Interviewer: The target is NifZ from Magnetospirillum gryphiswaldense, and the site is a patch of strands and neighbouring loops. The binder is a nanobody.

Target sequence: MVEAEASELYGPPAFEPGEKVHSIREIRNDGTYPGLAMGEFLIHRGDVGYVKSVGTYLNRFYVYAIDFVDRGMLVGMRTHEIESLEQPQ

Starting binder: EVQLVESGGGLVQPGGSLRLSCAASGGTSDSNIMGWFRQAPGKEREFVAAINLSDGKTAYADSVKGRFTISADNSKNTAYLQMNSLKPEDTAVYYCAKVRWARWLDWGQGTLVTVSS

Folding the sequences together gives this model.
């Protein structure tokens, strides 16, 4: 069964390279790396990173390569999985 | 963004061998993990083998250990699956996959392997 959803690509990315963000989700290895990544990376809610680049997936979604500095990991995050820390005060 | 092209599938008798190739192009070098999955008719897609291109570490599903060998040529962005001692149960469409940014699988279109007398 094929489900069609609205494409995020009708508008610009929500975050730009260099932007400071934090995760609002916990991300675990869900079997994507059986054995090779020793089974794990883990992003905790609140982990801070910087947008390194912006790509797309399935020609429908933005995916943001986030450099999570305290984890030493580059992890792809969806728009709804992160929030900007550069909000006005 | 990355394109994955599988080749080497075909018809082979039980006990035979095949070597699958998967060439990656157009992507970035920010992920070093490539692998193979397979899907038999009426079954879920299942993991077969993976290799980390940066350190050469490999992983295999229990059902293929000792019979299949994954390898890679980093200079060509290509992964290979040597399949020996093939059984009818190995019949499936074999999909190459590459991990992007620690979480995202990019998929090839698949190559059919049929093991039958």
């Amino acid at each position: 069964m094929v489900e069609a959803e609205a494409s995020e690509l009708y508008g610009p990315p929500a975050f730009e390279p260099g932007e400071k963000v934090h995760s609002i989700r916990e991300i675990r290895n869900d079997g994507t790396y059986p054995g090779l990544a020793m089974g794990e990376f883990l992003i905790h809610r609140g982990d801070v990173g910087y947008v390194k680049s912006v790509g797309t997936y399935l020609n429908r979604f933005y995916v943001y390569a986030i450099d999570f500095v305290d984890r030493g990991m580059l992890v792809g995050m969806r728009t709804h999985e992160i929030e900007s820390l550069e909000q006005p005060q | 963004e990355v394109q994955l092209v599988e080749s080497g599938g075909g018809l082979v008798q039980p006990g035979g061998s095949l070597r699958l190739s998967c060439a990656a192009s157009g992507g970035t070098s920010d992920s070093n993990i490539m692998g193979w999955f397979r899907q038999a008719p009426g079954k879920e897609r299942e993991f077969v083998a993976a290799i980390n291109l940066s350190d050469g570490k490999t992983a295999y599903a229990d059902s293929v250990k000792g019979r299949f060998t994954i390898s890679a040529d980093n200079s060509k962005n290509t992964a290979y699956l040597q399949m020996n001692s093939l059984k009818p149960e190995d019949t499936a469409v074999y999909y190459c996959a590459k991990v992007r940014w620690a979480r995202w699988l990019d998929w090839g279109q698949g190559t059919l392997v049929t093991v039958s007398s």

How do they meet?

Designer: Mostly through the binder's CDR3 loop, residues V99 to L105 in sequential numbering, with its I33 and F47 resting on a target loop. All structures and outcomes here come from computation, not measurement. Changes are always in the binder, and each trial is compared with the reference, the best design so far.

Interviewer: What does T58V+W101M do?

Designer: T58 has no stable contact, while W101 lies against target G55, V63, A65 and L74 to G76, with a backbone hydrogen bond to G76. The pair is predicted to diminish binding. No reliable pose emerges, perhaps because methionine cannot cover the strands as a broad ring does.

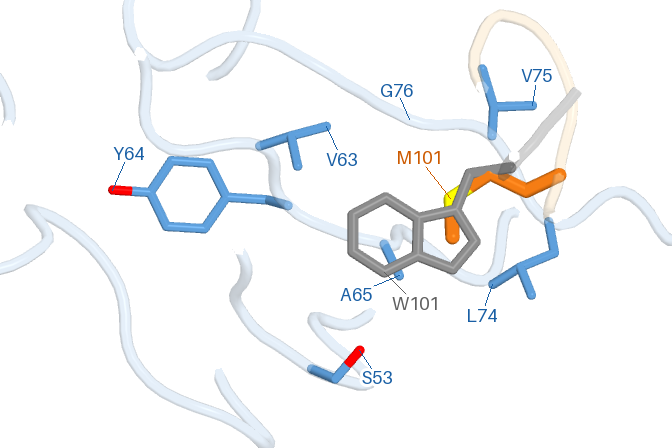
W101M near target V63, A65 and L74, with the old side chain gray, the new one orange and target residues blue. Here and below, any dashes link polar atoms that lie close in one sampled model; a bond that most other predictions lack is treated as absent in the text.

Interviewer: And A50S+L105E?

Designer: A50 makes no lasting contact; L105 touches target T32, and its backbone hydrogen-bonds to target Y57. This is predicted to be very harmful. The binder's placement becomes uncertain, but partly burying a charge in place of leucine could be costly.

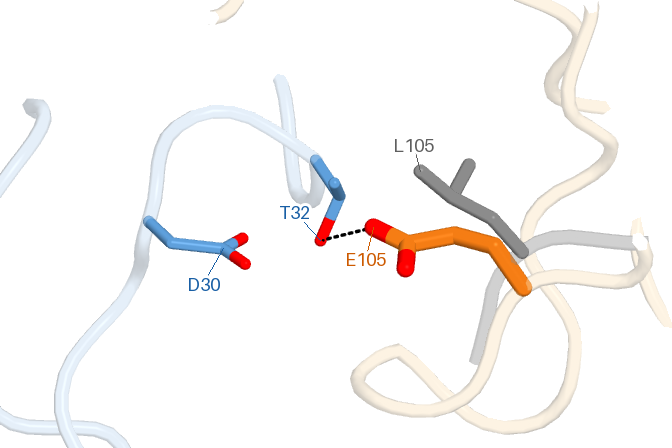
L105E beside target D30 and T32.

Interviewer: What about V99I+A102I?

Designer: Both original residues lean on target Y33, and A102 also meets target V75. The changes are predicted to diminish binding sharply. There is no dependable structure to inspect, though two larger side chains may crowd that tyrosine.

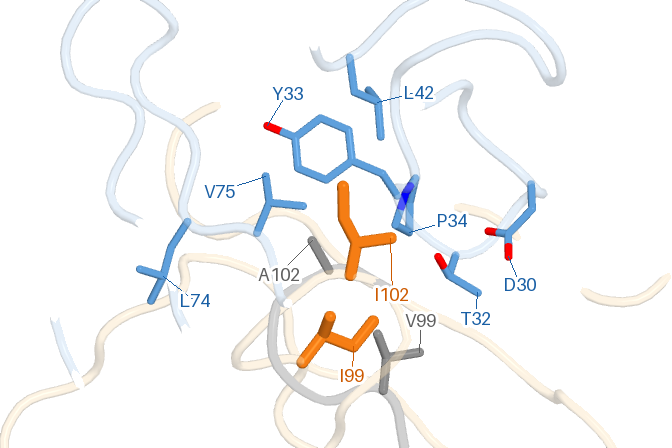
V99I+A102I with target Y33, L74 and V75.

Interviewer: Suppose the pairing is V99I+L105A?

Designer: That alters the residues touching target Y33 and T32, and it is predicted to be harmful. The new contacts are unresolved. Alanine removes most of leucine's nonpolar surface, although isoleucine may share the blame.

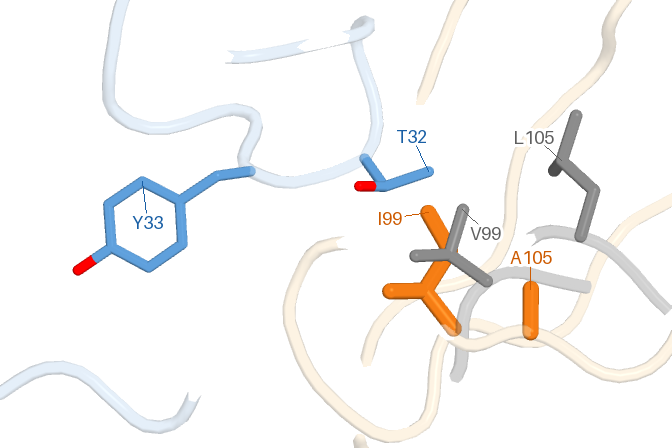
V99I+L105A beside target T32 and Y33.

Interviewer: How does D30N+I33L fare in CDR1?

Designer: Binder D30 has no regular partner, and binder I33 rests on target Y33. The pair is predicted to be strongly harmful, leaving no trustworthy pose. Leucine's different branching or the lost charge might matter, even though both changes look conservative.

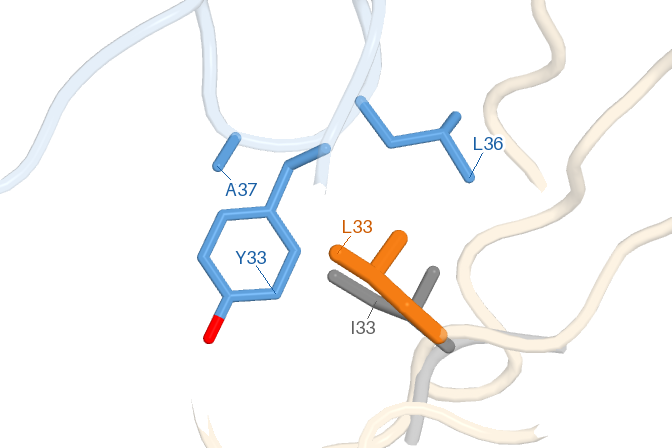
I33L, laid onto the reference pose, near target Y33, L36 and A37.

Interviewer: What happens with W104R+L105P?

Designer: W104 contacts target Y57, V63, G76 and R78, while L105's backbone bonds to target Y57. Replacing them is predicted to diminish binding. The geometry is unclear, but arginine could repel target R78, and proline restricts the backbone and removes its amide hydrogen.

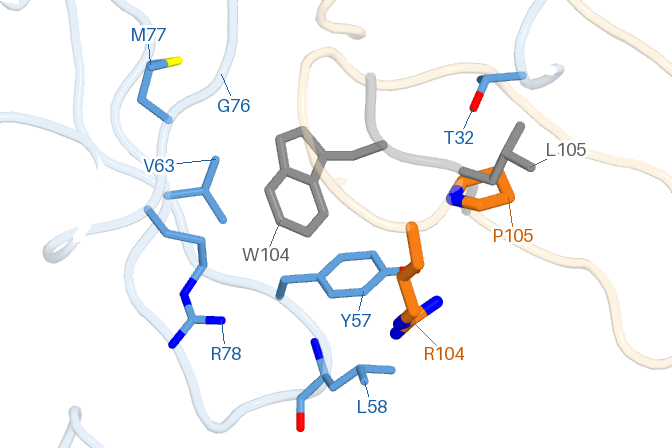
W104R+L105P, overlaid on the reference pose, with target T32, Y57, V63 and R78.

Interviewer: And A102T+R103E?

Designer: A102 sits against target Y33 and V75. R103 touches target I27 and V75, bonds to the G76 backbone and forms a salt bridge with E81. The combination is predicted to be very harmful. No clear pose remains; reversing the charge plausibly turns attraction to target E81 into repulsion.

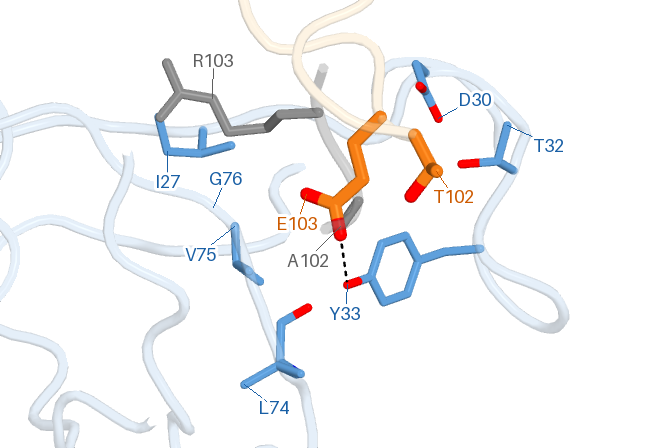
A102T+R103E among target I27, Y33, V75 and G76.

Interviewer: What comes of R100K+W104R?

Designer: R100 hydrogen-bonds to the target backbone at T56, and W104 does so at G76. Together the changes are predicted to diminish binding greatly. Their contacts cannot be assigned, but lysine may miss arginine's bond just as the aromatic packing at 104 disappears.

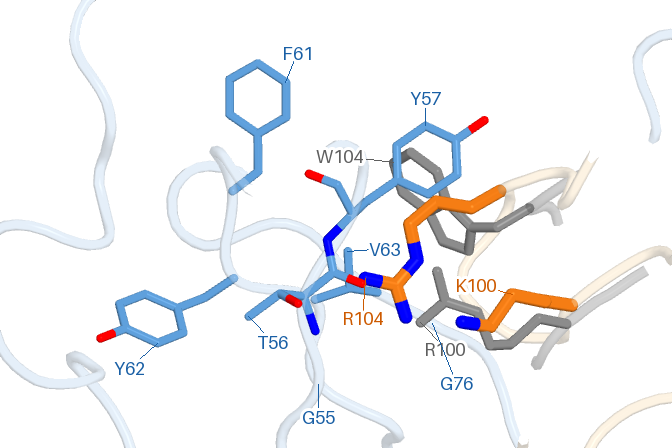
R100K+W104R, placed on the reference pose, near target T56, Y57, V63 and G76.

Interviewer: How about A59V+W101L?

Designer: A59, in CDR2, only grazes target P34 and G35, whereas W101 spans the strands. This pair is predicted to be severely harmful. With no settled pose, I can only suggest that leucine lacks the flat area those strands favor.

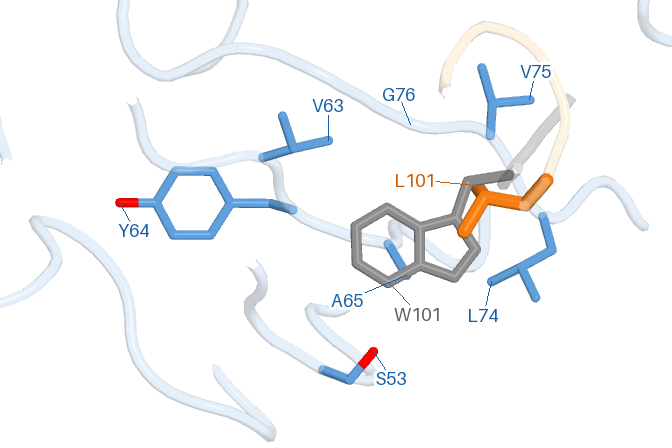
W101L facing target V63, A65, L74 and G76.

Interviewer: What of I51Y+K57R in CDR2?

Designer: Neither original residue consistently touches the target. The pair is predicted to be harmful, and the pose becomes doubtful. The contacts do not explain why.

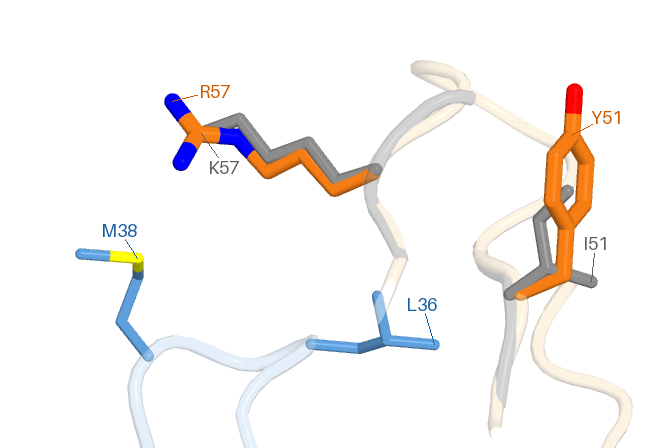
I51Y+K57R, superimposed on the reference pose, with target L36 and M38.

Interviewer: And T58V+R100L?

Designer: T58 lacks a steady partner, and R100 bonds to the backbone of target T56. The trial is predicted to diminish binding. Its arrangement is uncertain, but leucine's side chain cannot donate a hydrogen bond, which may contribute.

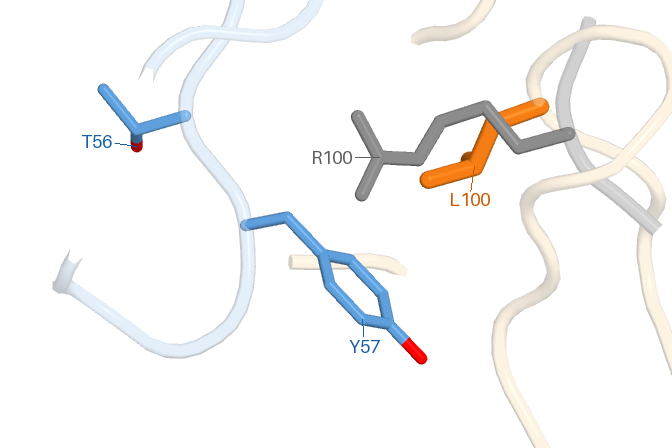
R100L beside target T56 and Y57.

Interviewer: What does V99K+W101F do?

Designer: V99 touches target Y33, and W101 covers the strand patch around target A65. This is predicted to boost binding, and it becomes the reference. K99 still meets target Y33. F101 keeps target A65, L74 to G76 and the backbone bond, but loses G55 and V63. Binder W104 gains a hydrogen bond to target T32, while binder A102 loses its packing. Phenylalanine probably preserves enough aromatic surface, and lysine may suit the polar loop nearby, but neither effect is isolated.

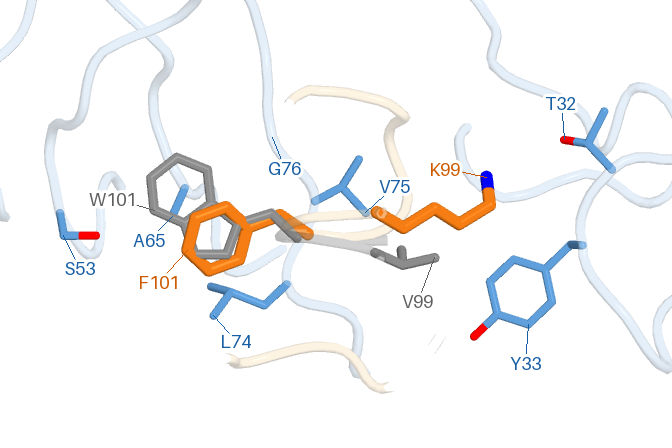
V99K+W101F with target T32, Y33, A65 and L74.

Interviewer: From there, what about N52T+A59L?

Designer: In this reference, N52 rests on target P34, and A59 brushes target G31 and P34. The pair is predicted to be helpful and is carried forward. T52 has no stable contact, but L59 reaches target G31 and M38. The pose shifts: binder I33 moves onto target T32, and K99 gains a salt bridge to target D30 and a hydrogen bond to T32. The longer leucine may seat the binder where lysine can use its charge.

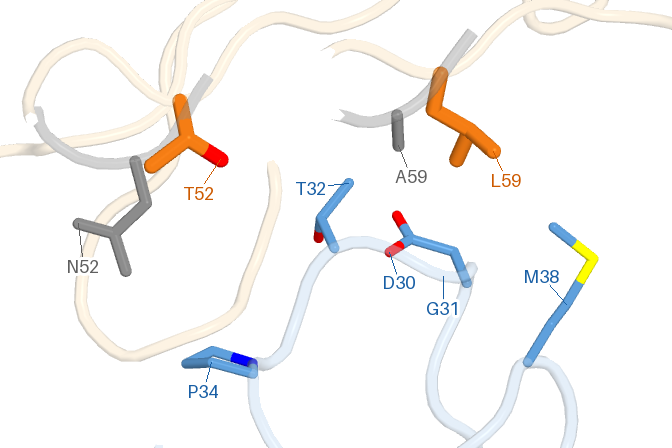
N52T+A59L near target G31, P34 and M38.

Interviewer: And T52N+F101W, restoring two starting residues?

Designer: T52 is without a partner, and F101 lies on target A65 and L74 to G76. Restoring both is predicted to boost binding, giving a new reference. N52 just skims target P34, while W101 adds target G55, V63 and Y64. The wider ring is the likelier cause, though the changes come together.

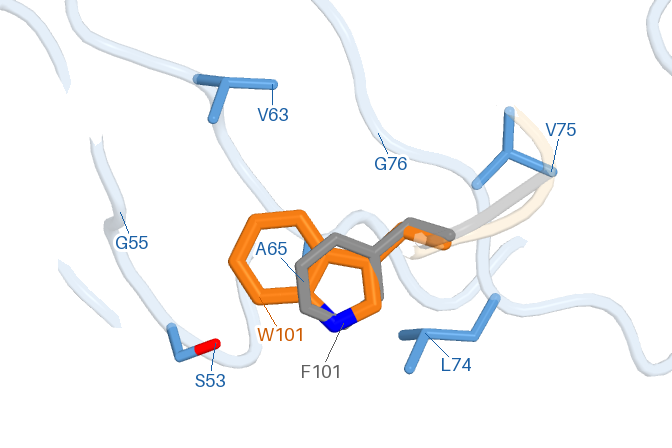
F101W against target G55, V63, A65 and L74.

Interviewer: How does R100Y+A102S fare?

Designer: R100 bonds to the backbone of target T56, and A102 touches target Y33. The changes are predicted to be very harmful, with no convincing pose. Tyrosine may fail to reproduce the bond, and serine puts a hydroxyl at a nonpolar contact.

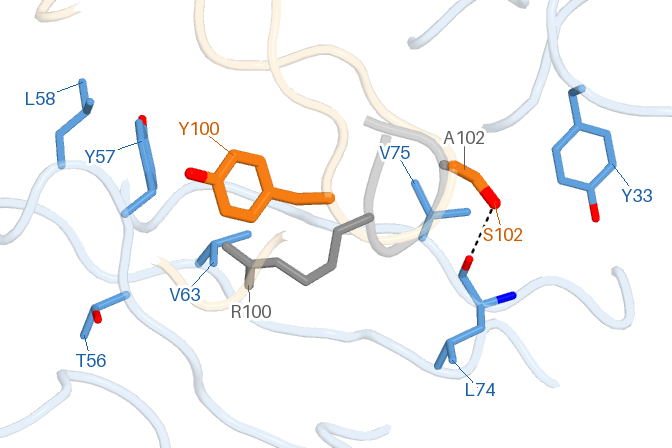
R100Y+A102S with target Y33, T56 and Y57.

Interviewer: What about K57H+W101N?

Designer: K57 makes no persistent contact, while W101 stretches across the target strands. This is predicted to diminish binding steeply. H57 also finds no partner. N101 keeps the backbone bond but touches only target V75 and G76, suggesting that the bond is insufficient without the ring's packing.

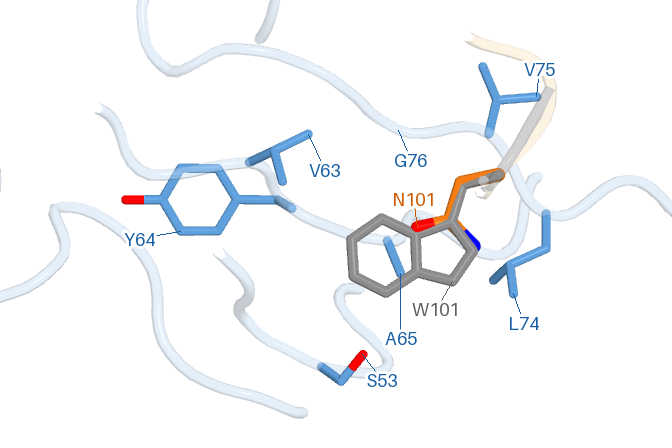
W101N near target V63, A65, V75 and G76.

Interviewer: And L59A+W104F?

Designer: L59 lies against target G31 and M38, and W104 now hydrogen-bonds to target D30. The pair is predicted to be highly harmful. The binder shifts, with A59 on target P34 and F104 on target Y57, V63 and G76, and K99 loses its salt bridge. Either change could loosen the hold on that loop, since alanine is short and phenylalanine lacks tryptophan's hydrogen-bond donor.

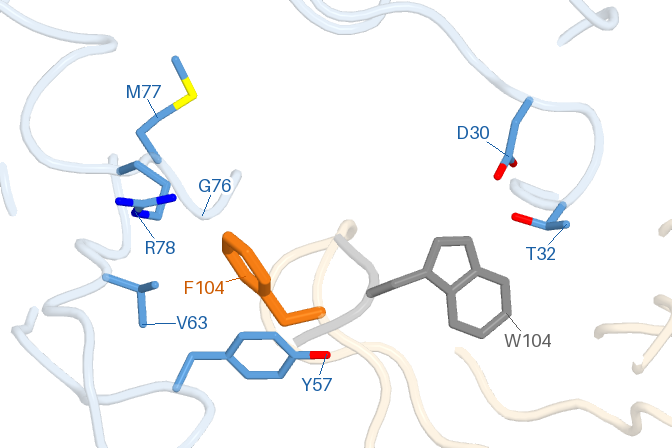
W104F among target D30, Y57, V63 and G76.

Interviewer: What happens with K99Y+W101M?

Designer: K99 pairs with target D30 and T32, and W101 covers the strands. Replacing both is predicted to diminish binding greatly. No pose is reliable, but losing a positive charge and a broad ring together probably weakens both contact areas.

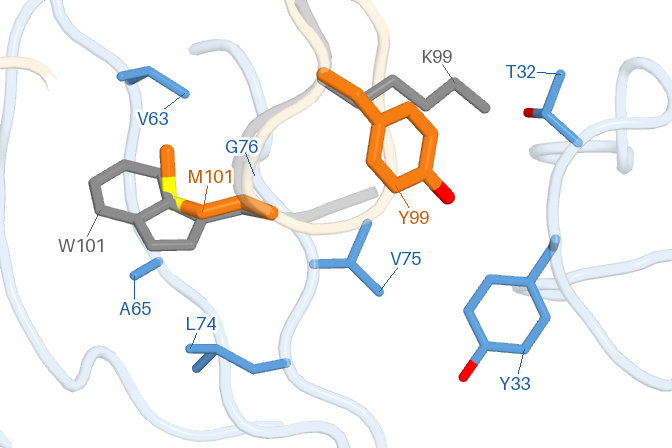
K99Y+W101M with target T32, Y33, V63 and L74.

Interviewer: How about L59A+R100N?

Designer: L59 touches target G31 and M38, and R100 bonds to the backbone of target T56. This is predicted to be very harmful. A59 only grazes target G31 and P34, N100 holds no stable contact, and K99 loses target D30 and T32. The salt bridge disappears in both trials containing L59A, which suggests that leucine supports it indirectly.

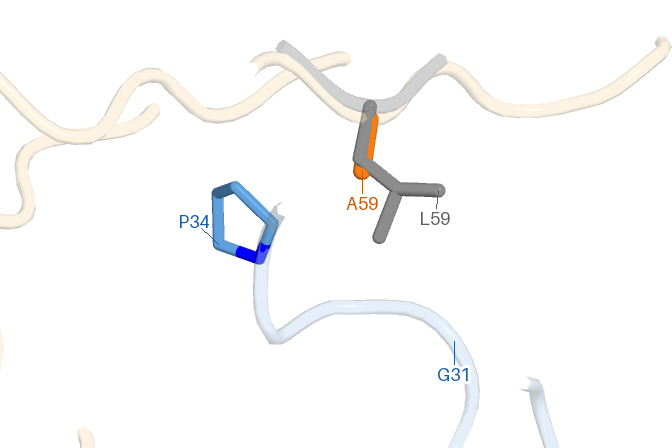
L59A near target G31 and P34, with the old binder laid onto the new pose.

Interviewer: Which design is best overall?

Designer: The reference reached through T52N+F101W. It differs from the start only by A59L+V99K, a pair that is predicted to boost binding greatly, and its interface is modelled with confidence.

Final binder: EVQLVESGGGLVQPGGSLRLSCAASGGTSDSNIMGWFRQAPGKEREFVAAINLSDGKTLYADSVKGRFTISADNSKNTAYLQMNSLKPEDTAVYYCAKKRWARWLDWGQGTLVTVSS

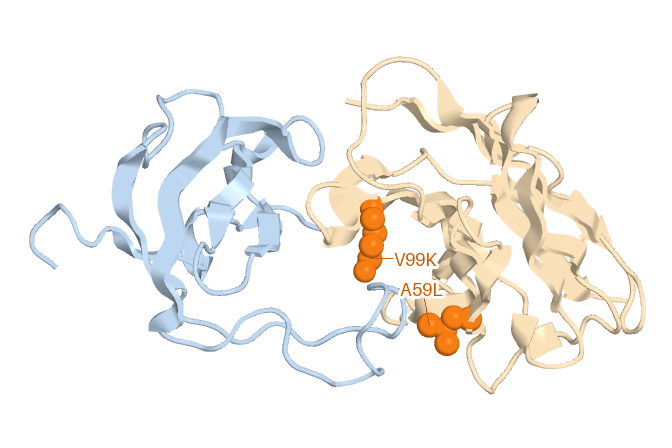
The whole final complex, with the target pale blue, the binder pale orange and the A59L+V99K side chains as orange spheres.

Interviewer: So what does this target want from a binder?

Designer: The predictions favor a broad aromatic side chain at binder position 101, preferably tryptophan, covering the strands while its backbone bonds to target G76. At the target loop, they favor leucine at 59 against G31 and M38, together with lysine at 99 for D30 and T32.

Around these, they favor keeping binder R100 for the target T56 backbone, R103 for target E81, and W104 as a donor to target D30. Nonpolar support comes from binder I33 on target T32, a small A102 on target Y33, and L105 on target Y57 and V63.

They disfavor nonaromatic residues at 101, shortening 59, adding bulk or polarity at 102, and acidic residues at 103 or 105. Because every trial pairs two changes, those preferences for individual positions remain inferences.